# Designing a nanobody against a Rhizobium DUF6950 protein

The target is a DUF6950 domain-containing protein from Rhizobium.

Target sequence: MTSLSEYAALPHRWVWGGMGGDDCTTFCARWVEEVTGTNPIGNFIGTYSTREEANAIIALLGGIERMIDDGLARMGISRTDDPQPGDIGLISAPVGFEASGITQKQIPAIRFGPLWLAMSARGPVAKQATHSAAWRIS

Starting nanobody, numbered sequentially along the chain: QVQLQESGGGLVQPGGSLRLSCAASGDVPRILLLGWYRQSPGKQRELVATIVLKIGTEHVYSVKGRFTISRENAKNAWYLQMNSLKPEDTGVYYCHAWDDSDEDSWGQGTQVTVSS

All structures here are computed, and every change in binding is a prediction rather than a measurement.

## The CDR2 flank and the Phe112 patch

The first mutant carries E58D, which shortens an acidic side chain in the nanobody's CDR2. Glu58 has no steady contact with the target. Predicted binding is weaker, and the mutant has no reliable docked arrangement. The contacts do not explain this, and the starting design remains the baseline.

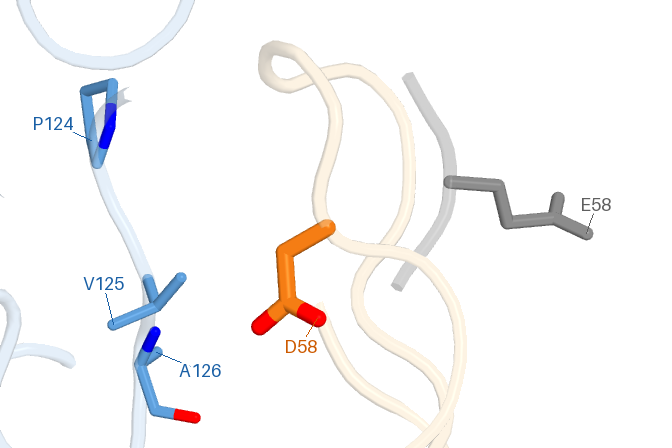
E58D, laid onto the earlier design's pose near target Pro124, Val125 and Ala126, with the old side chain in gray, the new one in orange and target residues in blue. Here and below, any dashes link polar atoms that lie close in one sampled model; the description keeps to bonds found in a majority of the models.

L33F puts an aromatic ring in CDR1, where Leu33 rests against the target's Phe112, Pro114 and Leu115. This reduces predicted binding and leaves the nanobody's placement uncertain. The patch is hydrophobic, but a rigid phenyl ring may be too bulky for it. Leucine stays.

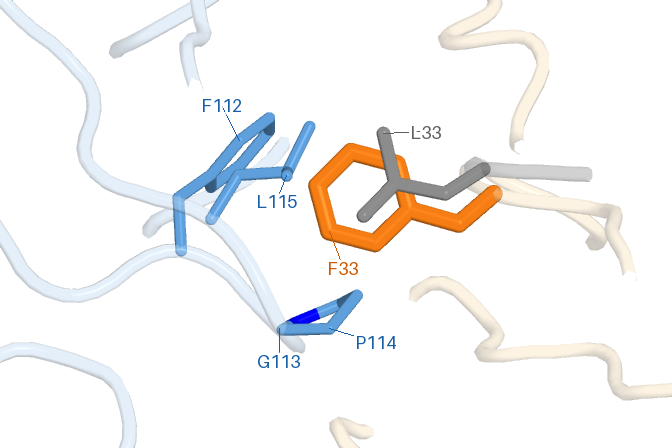
L33F beside target Phe112, Gly113, Pro114 and Leu115.

## CDR3 near Pro85, and the CDR2 flank

In CDR3, Asp102 lies against the target's Pro85, and D102Y exchanges it for tyrosine. Predicted binding is much stronger. Tyr102 keeps the Pro85 contact and also reaches the target's Leu4, in a helix. A broad ring probably suits these nonpolar neighbors better than a short, charged carboxylate does. This mutant becomes the baseline.

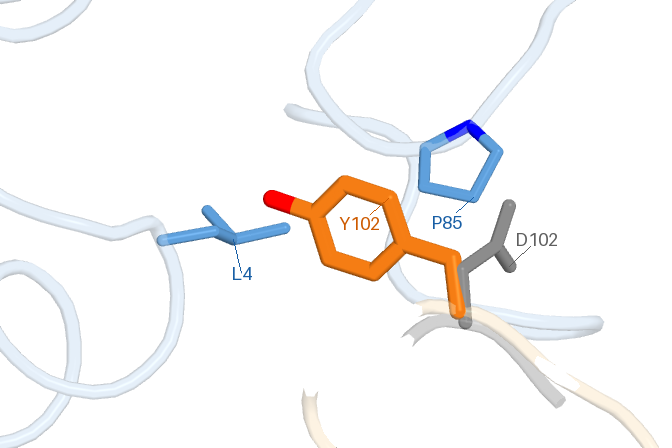
D102Y with target Leu4 and Pro85.

With Tyr102 in place, E58D is tried again, and Glu58 still has no lasting contact with the target. Once more, predicted binding is reduced. Asp58 makes no steady contact either, so any cost is probably indirect, perhaps through the shape of CDR2. The baseline keeps glutamate.

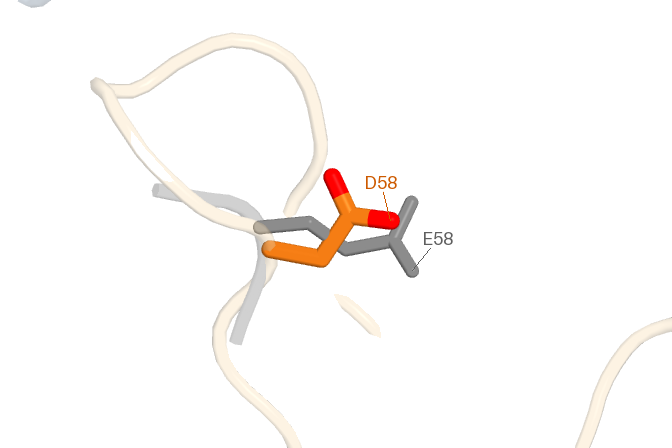
E58D, with no target residue close enough to be drawn.

Y102G removes the side chain that spans the target's Leu4 and Pro85. The mutant has far weaker predicted binding and no dependable pose. Glycine offers nothing to cover those residues and may also loosen CDR3, so Tyr102 is retained.

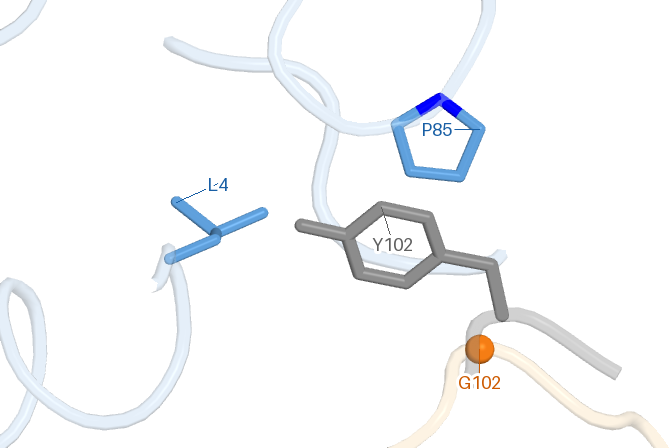
Y102G with target Leu4 and Pro85.

## The target's strands and neighboring loops

L33E places a negative charge where the nanobody's Leu33 meets target Phe112, Pro114 and Leu115. Predicted binding is sharply reduced, and the complex cannot be modelled with confidence. A carboxylate here would likely give up water without finding a charged partner. The replacement is dropped.

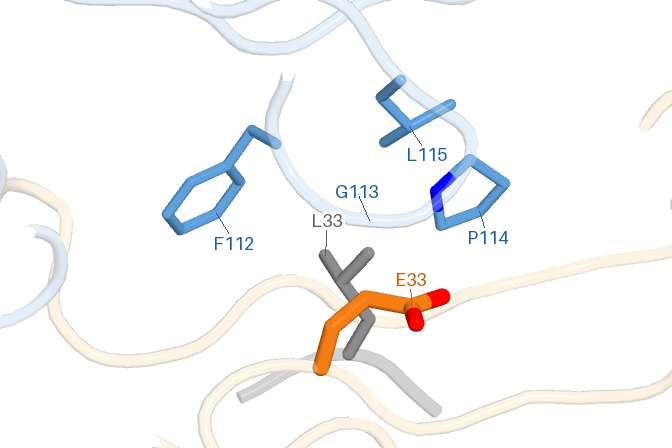
L33E facing target Phe112, Gly113, Pro114 and Leu115.

Next, V52F enlarges CDR2's Val52, which touches Ala126 on a target strand. The result is much weaker predicted binding, with no settled position for the nanobody. Valine is compact, and the space it occupies probably cannot take a phenyl ring. The baseline is unchanged.

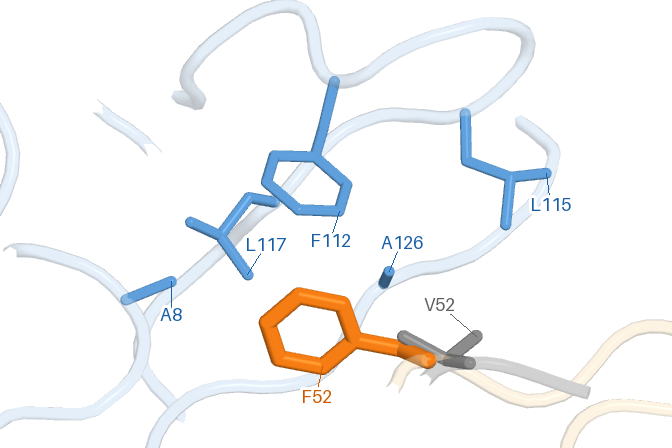
V52F among target Ala8, Phe112, Leu115, Leu117 and Ala126.

His59, also in CDR2, forms a hydrogen bond to the backbone of the target's Ala126 in the baseline. H59I makes this position purely nonpolar. Predicted binding is reduced by a large margin. Ile59 lies against the target's Val125, but its side chain cannot hydrogen-bond, and the new packing apparently does not make up for that. Histidine stays.

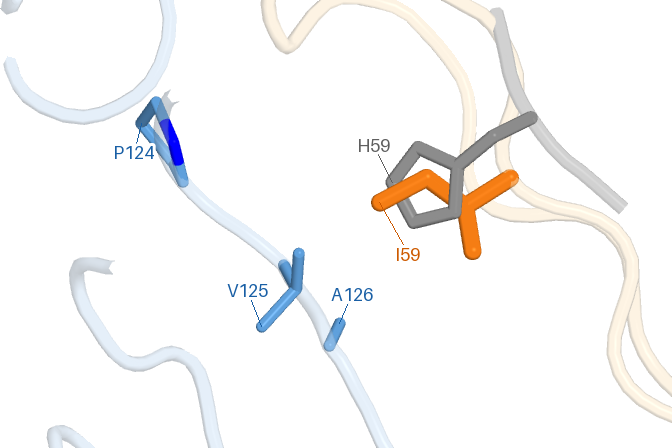
H59I alongside target Pro124, Val125 and Ala126.

Y102I swaps the CDR3 ring that covers target Leu4 and Pro85 for a branched aliphatic side chain. Predicted binding is far weaker, and no trustworthy pose emerges. Hydrophobicity alone seems insufficient here, as isoleucine lacks tyrosine's reach, flat face and hydroxyl. Tyr102 remains.

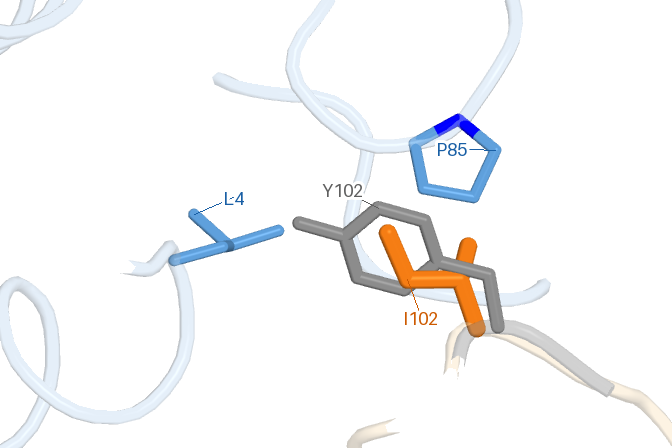
Y102I with target Leu4 and Pro85.

With L33M, the leucine on the target's Phe112, Pro114 and Leu115 becomes a longer, unbranched residue. This greatly reduces predicted binding, and the docking becomes uncertain. Methionine is nonpolar too, so its shape or flexibility is the likelier problem. It is not carried forward.

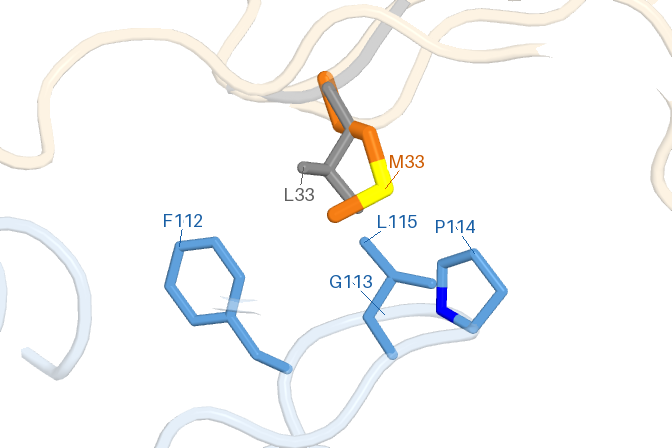
L33M beside target Phe112, Gly113, Pro114 and Leu115.

L33I changes the same leucine to its isomer, moving the branch point closer to the backbone. Predicted binding is improved. Ile33 touches the same three target residues, while elsewhere the nanobody's Trp98 gains a contact with target Pro114 and its Tyr61 loses one with target Gln128. A compact, beta-branched side chain may fit this patch more closely than leucine, without phenylalanine's bulk, glutamate's charge or methionine's flexibility. The baseline now carries Ile33 and Tyr102.

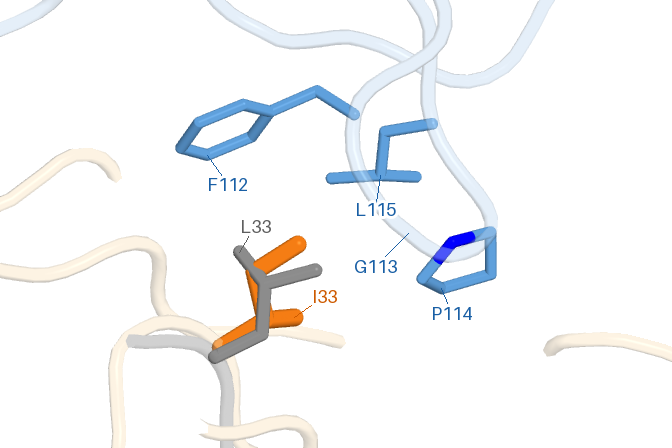
L33I beside target Phe112, Gly113, Pro114 and Leu115.

## Around the target's N-terminal helix

In this baseline, CDR2's Ile55 sits against the target's helical Ala8 and its strand residue Val125. I55Y substitutes a large aromatic side chain. Predicted binding is much weaker, and the model finds no convincing placement. Tyrosine may crowd the helix where isoleucine fits, so Ile55 is kept.

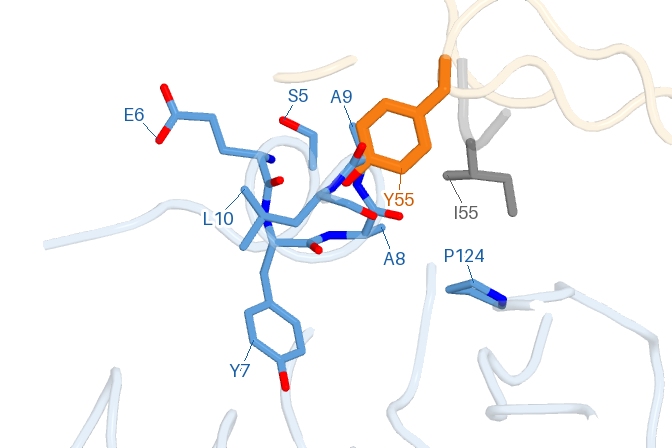
I55Y, laid onto the earlier design's pose, near target residues Ser5 through Leu10 and Pro124.

L32Y alters CDR1's Leu32, whose contact is the target's Ser5. The mutant shows a large reduction in predicted binding, even though Tyr32 keeps Ser5 and adds the target's Phe112. The contacts alone do not account for the loss, though the larger ring may sit awkwardly between helix and strand. Leucine stays.

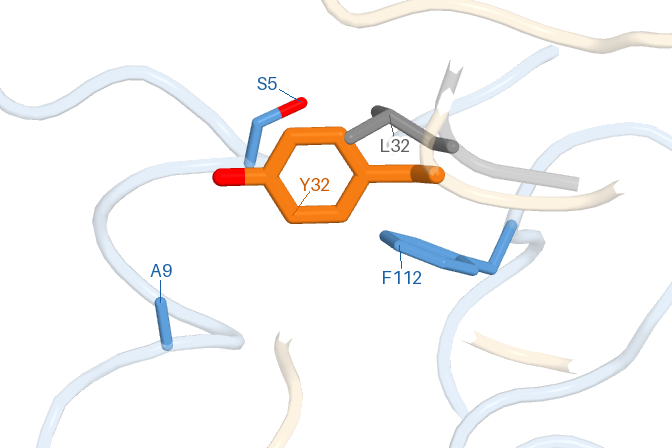
L32Y with target Ser5, Ala9 and Phe112.

L32I trades that same Ser5-contacting leucine for a residue of equal size. Predicted binding is essentially unchanged. Like tyrosine, Ile32 touches both Ser5 and Phe112 on the target, so reaching Phe112 is no guarantee of a gain. The position seems to tolerate a medium aliphatic side chain, and the baseline keeps Leu32.

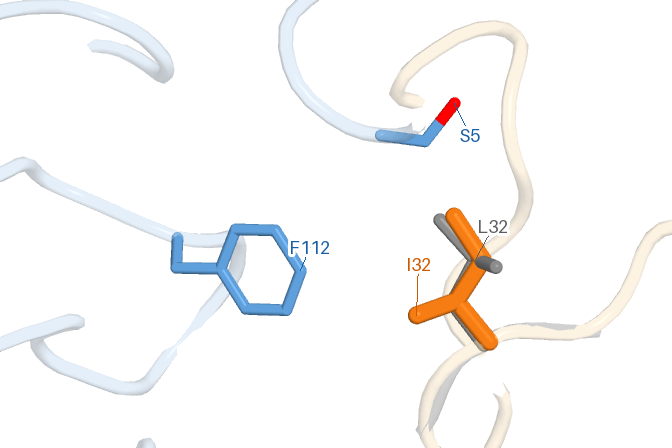
L32I with target Ser5 and Phe112.

Y102L returns to CDR3, where the baseline's Tyr102 contacts target Leu4 and Pro85 and also hydrogen-bonds to the Leu4 backbone. Predicted binding is greatly reduced. Leu102 only grazes the two residues, the hydrogen bond is gone, and the nanobody's Trp98 loses its contact with target Pro114. Together with aspartate, glycine and isoleucine, this suggests that the site favors tyrosine's combination of a long, flat surface and a polar tip. Tyr102 stays.

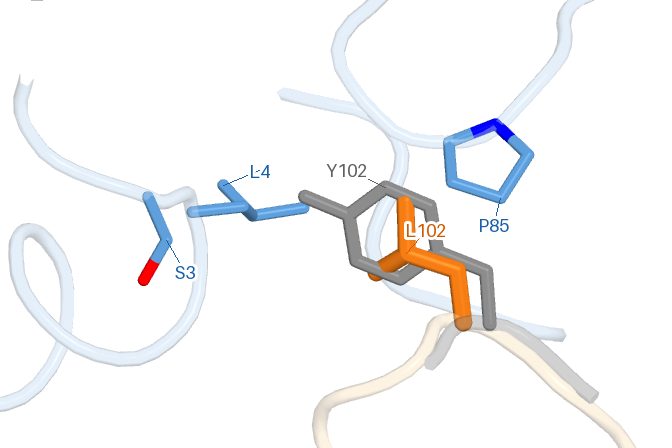
Y102L near target Ser3, Leu4 and Pro85.

## Within the CDR2 loop

L53P introduces proline at the nanobody's Leu53, which has no steady contact with the target. Predicted binding is stronger. Pro53 has no steady contact either, but other nanobody residues change partners: Leu32 and Val52 gain the target's Phe112, Thr50 gains Leu115, and Val52 leaves Ala126. Proline restricts the backbone, so it may hold CDR2 in a shape that brings its neighbors onto the hydrophobic patch. This mutant becomes the baseline.

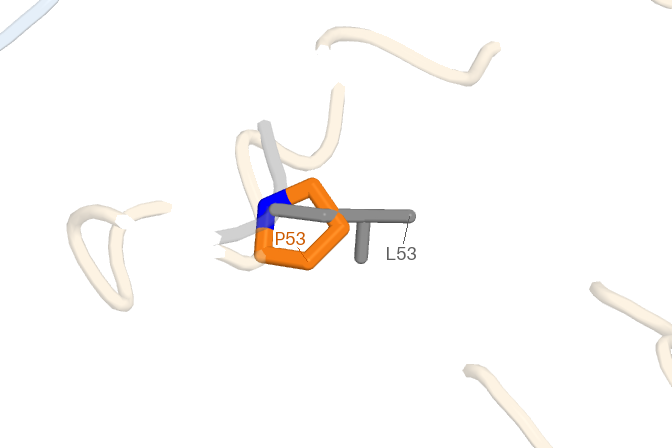
L53P, with no target residue near enough to be shown.

## What this target wants from a binder

The best design overall combines D102Y, L33I and L53P. Its predicted binding is much stronger than the starting nanobody's, and its interface is modelled with confidence.

Final sequence: QVQLQESGGGLVQPGGSLRLSCAASGDVPRILILGWYRQSPGKQRELVATIVPKIGTEHVYSVKGRFTISRENAKNAWYLQMNSLKPEDTGVYYCHAWDDSYEDSWGQGTQVTVSS

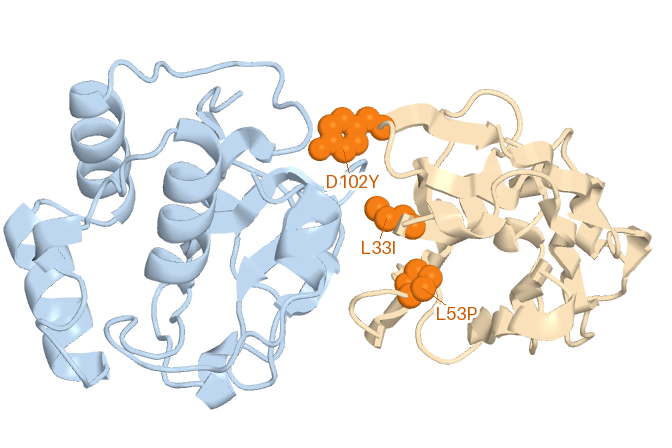
The whole final complex, with the target in pale blue, the nanobody in pale orange and the side chains that differ from the start as orange spheres.

The predictions favor close-fitting nonpolar side chains around the target's Phe112, which the nanobody's Leu32, Ile33, Val52 and Trp98 all touch. Position 33, which also covers target Pro114 and Leu115, does best with isoleucine. Position 32 accepts leucine or isoleucine, valine suits position 52, and isoleucine suits position 55, which ends up against target Ala8 and Pro124. Trp98, never varied, also contacts target Pro85 and Gly113.

Over the target's Leu4 and Pro85, the predictions favor tyrosine at position 102. No other aromatic residue is tried there, so the contributions of ring and hydroxyl remain unseparated.

Along target residues 125 to 128, the final contacts come from the nanobody's Thr57, His59, Leu47 and Tyr61, with Tyr61 back on Gln128 and hydrogen-bonded to its backbone. Of these, only His59 is varied. It fares much better than isoleucine, although in the final model it lies against target Lys127 without its earlier hydrogen bond. Away from direct contact, the predictions favor proline at 53 and glutamate over aspartate at 58.

The changes to avoid, by these predictions, are aromatic replacements at 32, 33, 52 and 55, glutamate or methionine at 33, loss of the histidine to isoleucine at 59, and small or aliphatic residues at 102.